# A minibinder against uridine phosphorylase

The target was uridine phosphorylase from Actinomycetes.

Target sequence: MDDRPGLPLEEFDGHEEGMLQPRPLVVEGTFPPAAVVCFFAEAARELQDAGGLVRIGQFSDEMGGRPIYATPDRAVAVFHPGVGGPLSAHSLEQAIASGARRFIAVGGAGSLVESFGQGDVMVVETAVRDEGTSFHYLPPSRVVHFDTAETQRLTAGLAALGVPSSLGTTWTTDADFRETRTRIERRRAEGCVAVEMEAASLAAVSRFHGVQHGHLLYSGDSLHGPEWTERSWTTSTRRAQLLEAGITLSRA

Starting binder sequence: SEKEEIKKLFKEIAKNYKELGKKDPKLFRRRMEKIMKKHPDLLEVQIVAYAALGYVALEKGKEEESKELFKKVDKLLEELAKAKAQ

Modelled complex:
Amino acid sequence: MDDRPGLPLEEFDGHEEGMLQPRPLVVEGTFPPAAVVCFFAEAARELQDAGGLVRIGQFSDEMGGRPIYATPDRAVAVFHPGVGGPLSAHSLEQAIASGARRFIAVGGAGSLVESFGQGDVMVVETAVRDEGTSFHYLPPSRVVHFDTAETQRLTAGLAALGVPSSLGTTWTTDADFRETRTRIERRRAEGCVAVEMEAASLAAVSRFHGVQHGHLLYSGDSLHGPEWTERSWTTSTRRAQLLEAGITLSRA
Amino acid sequence: SEKEEIKKLFKEIAKNYKELGKKDPKLFRRRMEKIMKKHPDLLEVQIVAYAALGYVALEKGKEEESKELFKKVDKLLEELAKAKAQ
């Protein structure tokens, strides 16, 4: 057997610090101790416009400023971490450096199976690591497992809030345009019900730093009036509902 | 079926949380206690009722009460896992 390292991604060295360290984000006041990592930028903006969030700062990166919000009592931050493993991990690193220790991500996913249908919500239990970022934070392995206690607490909390959910496995990919029929069938065969671009990366960063991370996905859909949304369309969207649930769940 | 009963009770808990959690937390607690007493064998229902009570306590700033309630949630989740492993 050749005992040389195979790929650079296999050279995990988590005991050693990077030469560059993340700096705290510049925000008004103290950064909240918990955050919702929200992939629904429009829902966050609408909640801010309605008075449910206040803007406290922004990220500075190559993609321009992305707003950082907080609840008015400053208990929970809300921000979009950027799309994809590298940018979302970078943003999470900065939030951790700012003092946040609990993160609930809320985002959409592509459905790989009929049982994860339009508008269904999943609490991520396992993510298949088909991306590069997580390998810099955790030793090589096929999957990352989410903390069981946290996933079970999120499932119970969602039920208490009237949001049905299930536990599931997602496929985290770096290349959405390379989701070929053969790759989809292989991921289905190992139990993946969803595909997205960040879950494994965020889980790995969170594990590396010893912070809590949960991840809520929904199978994207046009908004259709469940009876709880028929009277208040500004707060009735499925994306808005999941953001608000994430905020409530973050406070526990 | 038991599965259908649990789903119905989850909807009842969530409806009461939305309608009463902020407005009348004492009545909310009484209704959760009634549900839990009526269904002592349904661990899933116990867990969700305690979680809802925990979120109400958090919203009212009762941090120690909230910690106690989520501690019960954690304990019951462990019991549920053991029961399913049999």

Every structure and outcome here was computed by a predictive model, and no binding was measured.

Round 1. The binder received K18→Q/F70→I. K18, on helix 1, had brushed the target's L161 and W228, while F70, on helix 4, had rested against target A252. Predicted binding was much weaker, and the variant was dropped. No reliable bound arrangement emerged, so there were no new contacts to inspect and no way to divide the loss between the mutations.

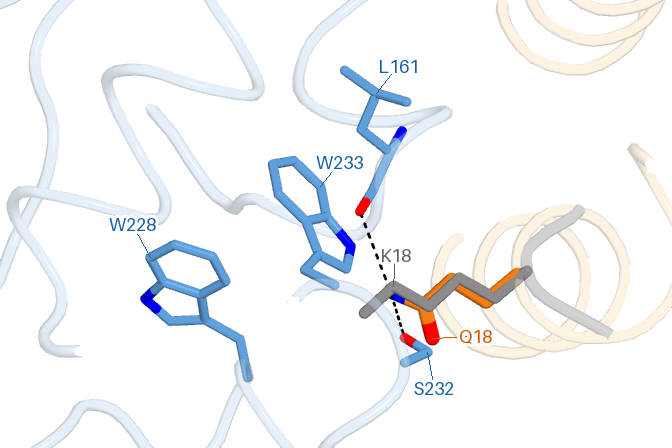
K18→Q near target L161, W228, S232 and W233, with the old side chain gray, the new one orange and target residues blue. The close-ups each come from a single predicted structure, whose polar contacts are dashed; the text follows the consensus of the predictions, so the two can differ.

Round 2. Next came A52→M/D74→E. A52, on helix 3, had grazed target A160, and D74, on helix 4, had formed a salt bridge with target R153. The pair was predicted to destabilize the complex severely and was discarded. The binder's position became uncertain. Methionine may have crowded a close approach, and glutamate, though still negative, may have changed the salt bridge's geometry.

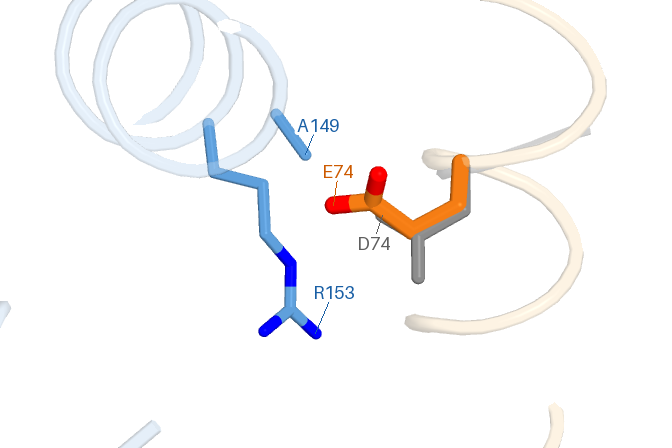
D74→E, superimposed on the parent's pose, with target A149 and R153.

Round 3. In K18→I/V48→F, the lysine bordering target L161 and W228 changed along with a helix 3 valine that lay against target A156, A159 and A160. Predicted binding was far weaker, leaving the starting design as the parent sequence. The model could not place the variant confidently. Alanines let a neighboring helix come very close, so a phenyl ring may not have fitted.

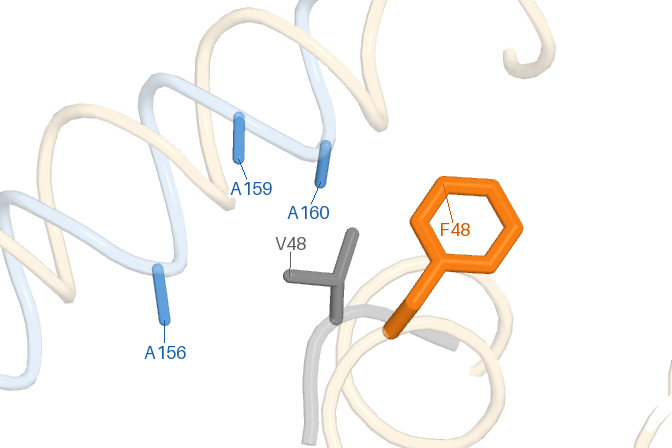
V48→F, overlaid on the parent's pose, with target A156, A159 and A160.

Round 4. M32→I/A51→I altered a helix 2 methionine with no consistent target contact and a helix 3 alanine that just reached target A156 and A160. Predicted binding was stronger, and this became the parent sequence. I51 packed against target A156, G157 and A160, while I32 stayed out of the interface and the binder's Y55 lost contact with target G157, L249 and A252. Isoleucine plausibly filled space over the target's small residues, although an indirect contribution from I32 could not be excluded.

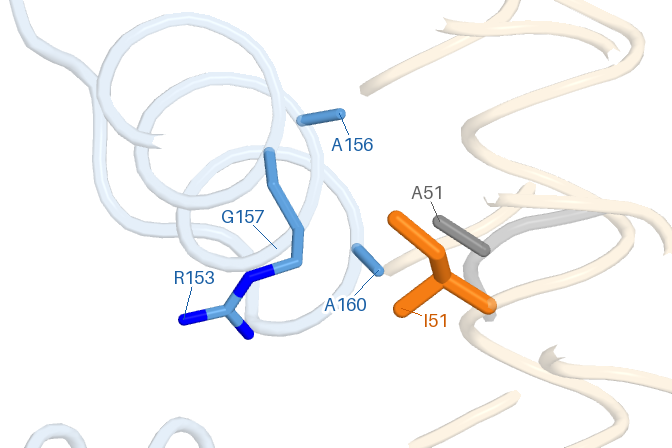
A51→I with target R153, A156, G157 and A160.

Round 5. This round combined K7→I/L80→Y. K7, on helix 1, had no lasting target contact, and L80, on helix 4, had leaned on target Q152. The mutations were predicted to destabilize the complex greatly, and neither was kept. Without a trustworthy model of the complex, the cause remained open. A residue outside the interface can still influence the binder's fold, so K7→I could not be assumed harmless.

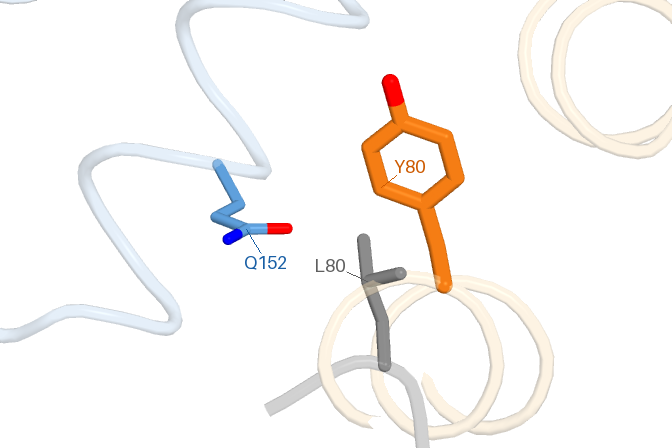
L80→Y with target Q152.

Round 6. Two binder phenylalanines were replaced in F10→Y/F70→V. F10, on helix 1, had touched target A159, and F70 had touched target A252. The pair was predicted to stabilize the complex and was carried forward. Y10 kept the A159 contact, V70 made no consistent contact, and the binder's Y55 gained a hydrogen bond to the backbone of target G157. That bond suggested a subtle repositioning, which could not be assigned to either mutation.

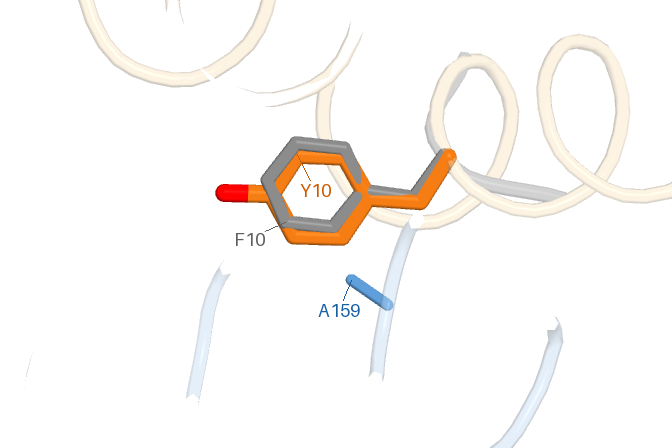
F10→Y with target A159.

Round 7. The mutations were K18→N/A52→M. In the current parent sequence, K18 had no steady partner on the target, and A52 lightly touched target A160. Predicted binding came out much weaker, so the parent sequence stood. No dependable placement was found. Methionine at 52 had now appeared in two unfavorable pairs, which pointed toward crowding there and said little about asparagine at 18.

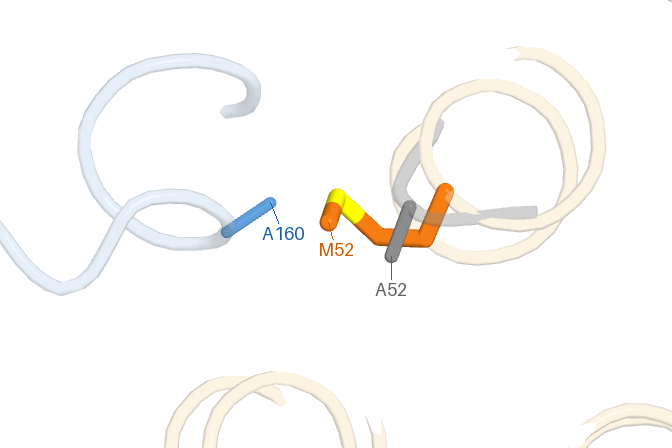
A52→M with target A160.

Round 8. I51→M/A52→Q/D74→E changed three binder residues. I51 had covered target A156 and G157, A52 had skimmed target A160, and D74 had paired with target R153. Together they were predicted to destabilize the complex markedly and were set aside. The binding geometry was unresolved. A longer side chain at 52 was again a suspect, and since both tests of E74 included one, glutamate's own effect stayed unknown.

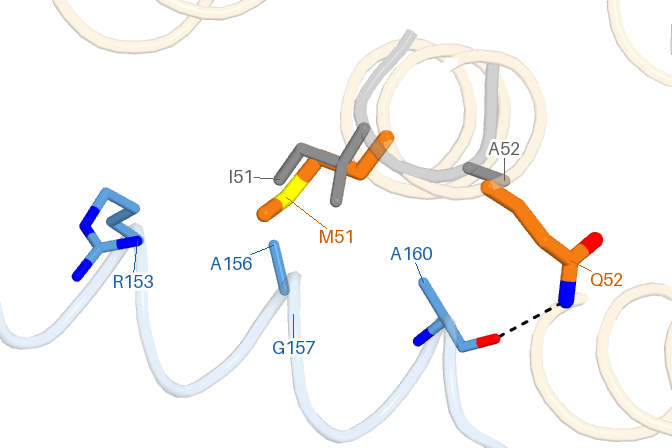
I51→M/A52→Q with target R153, A156, G157 and A160.

Round 9. The binder next carried K11→R/Y17→Q/K84→Y. On helix 1, K11 had made no regular target contact and Y17 had packed against target L161, while K84, on helix 4, had grazed target Q152. The result was far weaker predicted binding, with no mutation retained. The variant had no well-defined position. Losing an aromatic ring beside a hydrophobic leucine was one plausible cause among the three changes.

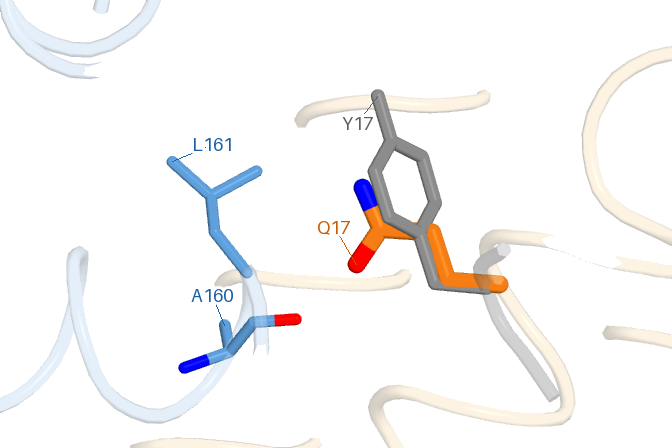
Y17→Q with target A160 and L161.

Round 10. I47→V/V48→K changed neighbors on helix 3. I47 had only just met target A156, whereas V48 had sat against target A156, A159 and A160. Predicted binding was drastically weaker, and the pair was rejected. No convincing complex was modelled. Lysine probably suited this patch poorly, being long and charged where the alanine side chains offered no compensating polar partner.

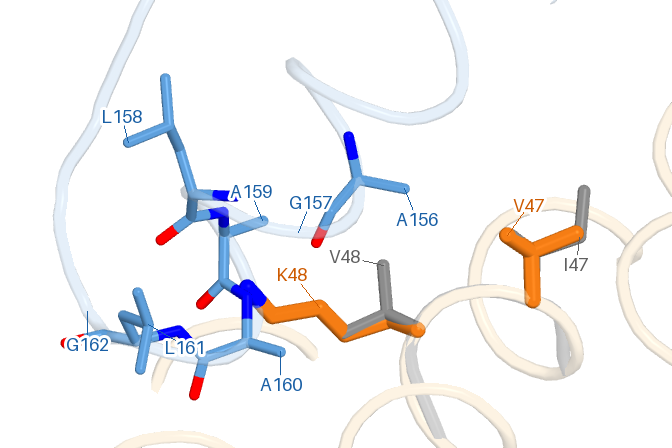
I47→V/V48→K, superimposed on the parent's pose, with target A156 through G162.

Round 11. In Y10→F/L77→M, the binder's tyrosine had contacted target A159, and its helix 4 leucine had lain along target Q152 and R153. These mutations were predicted to destabilize the complex substantially and were not adopted. Yet F10 and M77 touched the same target residues as their predecessors, so the contacts did not explain the loss.

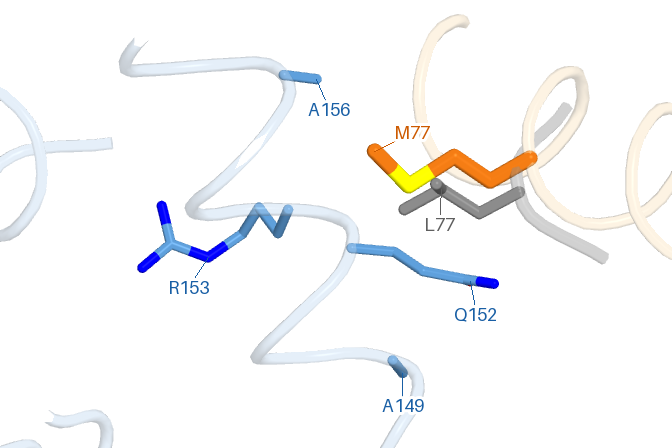
L77→M with target A149, Q152, R153 and A156.

Round 12. A14→I/V48→W enlarged two binder residues. A14, on helix 1, had lightly touched target A159, A160, L161 and G162, and V48 had packed on the target's three alanines, A156, A159 and A160. Much weaker binding was predicted, and the parent sequence was unchanged. The model settled on no clear arrangement. Either larger side chain could have held the binder away from the target helix.

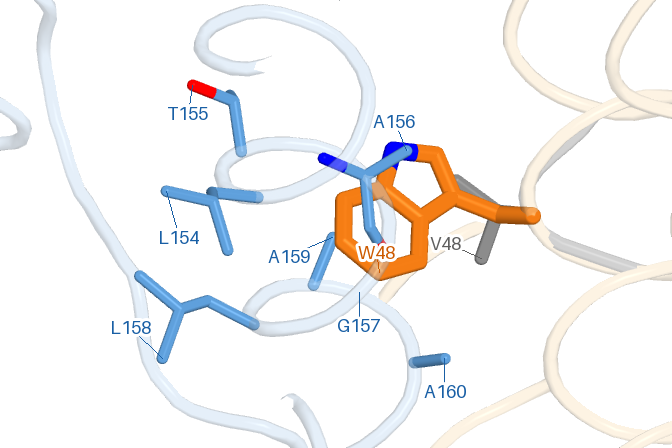
V48→W, overlaid on the parent's pose, with target L154 through A160.

Round 13. V48→I/Y55→S acted on helix 3. V48 had met the same target alanines, while Y55 had hydrogen-bonded to the backbone of target G157 and packed against target A160, L161 and T248. The pair was predicted to destabilize the complex heavily and was abandoned. No credible placement resulted. Serine was probably too short to replace tyrosine's contacts, so this was weak evidence against the modest enlargement at 48.

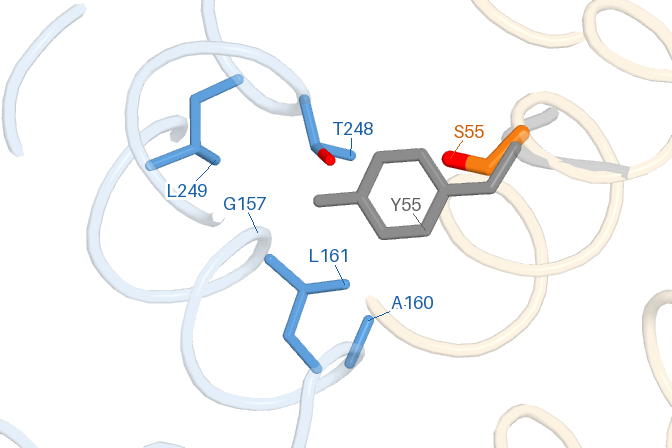
Y55→S, superimposed on the parent's pose, with target G157, A160, L161, T248 and L249.

Round 14. Y17→I/I51→V/L77→M spanned three binder helices. Y17 had rested on target L161, I51 on target A156 and G157, and L77 on target Q152 and R153. Predicted binding was a great deal weaker, and the parent sequence remained. New contacts could not be assigned reliably. Smaller side chains at 17 and 51 may have left gaps, though M77 had also appeared in round 11's unfavorable pair.

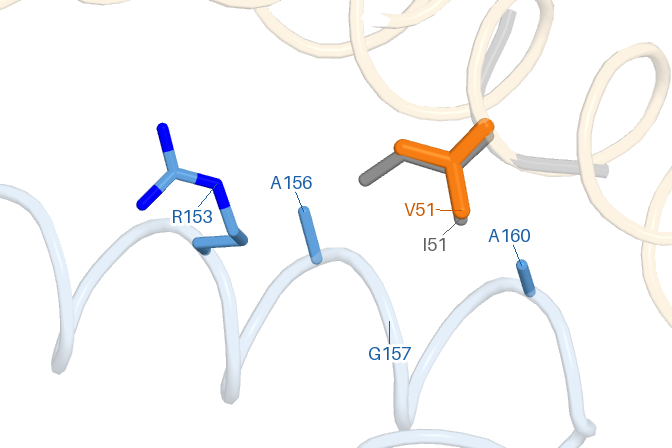
I51→V, overlaid on the parent's pose, with target R153, A156, G157 and A160.

Round 15. K18→N/V70→F/L80→Y changed three binder residues, none of which consistently touched the target in the parent sequence. Predicted binding was much stronger, and all three were carried forward. N18 hydrogen-bonded to the backbone of target L161 and packed against target T229 and R231. F70 regained target A252, and Y80 lay against target T148 and Q152, hydrogen-bonding to the latter. The binder's A81 and K84 also reached target T148, while its Y55 traded the hydrogen bond to target G157 for packing. The wider interface probably explained the gain, though no mutation was isolated. N18 and Y80 had each appeared in an unfavorable pair, showing how accompanying mutations or a different parent sequence can obscure a residue's value.

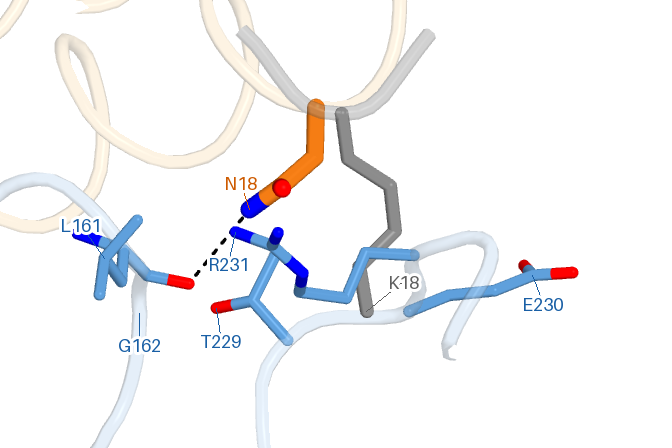
K18→N with target L161, G162, T229, E230 and R231.

Round 16. Y10→L/V48→F replaced the binder's tyrosine against target A159 and its valine against target A156, A159 and A160. The mutations were predicted to destabilize the complex sharply and were discarded. The binder could no longer be positioned with confidence. Crowding at 48 was again plausible, but losing the ring at 10 may also have mattered.

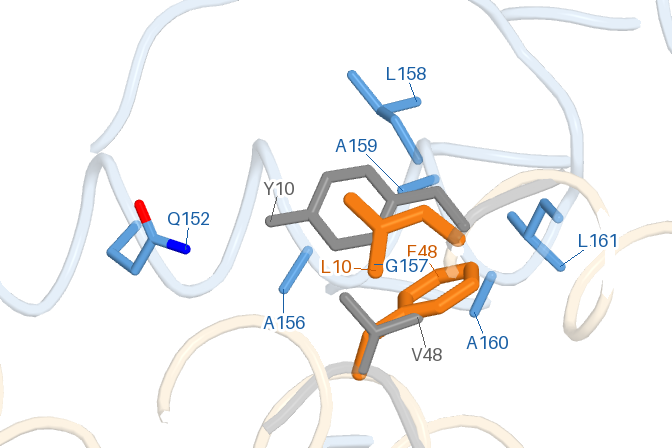
Y10→L/V48→F, superimposed on the parent's pose, with target Q152 and A156 through L161.

The best design was that of round 15, which differed from the start by F10→Y/K18→N/M32→I/A51→I/L80→Y. Its interface was modelled with confidence, and its predicted binding was far stronger than the starting design's.

Final binder sequence: SEKEEIKKLYKEIAKNYNELGKKDPKLFRRRIEKIMKKHPDLLEVQIVAYIALGYVALEKGKEEESKELFKKVDKLLEEYAKAKAQ

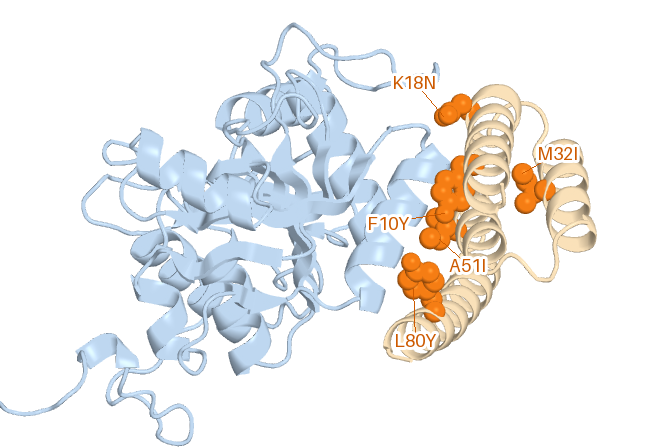
The whole final complex, with the target pale blue, the binder pale orange and side chains differing from the start as orange spheres.

The predictions favored a closely fitted hydrophobic center over the target's A156, G157, A159 and A160. On the binder, this meant a compact valine at 48, a fuller isoleucine at 51 and a small alanine at 52. Aromatic side chains surrounded it, with Y10 on target A159, Y17 on target L161, and Y55 across target G157, A160, L161 and T248.

At the edges, the predictions favored hydrophobic packing combined with hydrogen bonds. The binder's L58 and F70 met target R251 and A252, and its L77 lay along target Q152 and R153. A short polar asparagine at 18 reached the target's L161 backbone, while tyrosine at 80 supplied both a ring and a hydrogen bond to target Q152, with binder A81 and K84 against target T148. The early salt bridge from binder D74 was not among the final contacts.

The predictions argued against bulk or charge at binder position 48, longer side chains at 52, methionine at 77, and loss of the rings at 10, 17 or 55. Because every round changed several residues, each of these cautions remained an inference from combinations.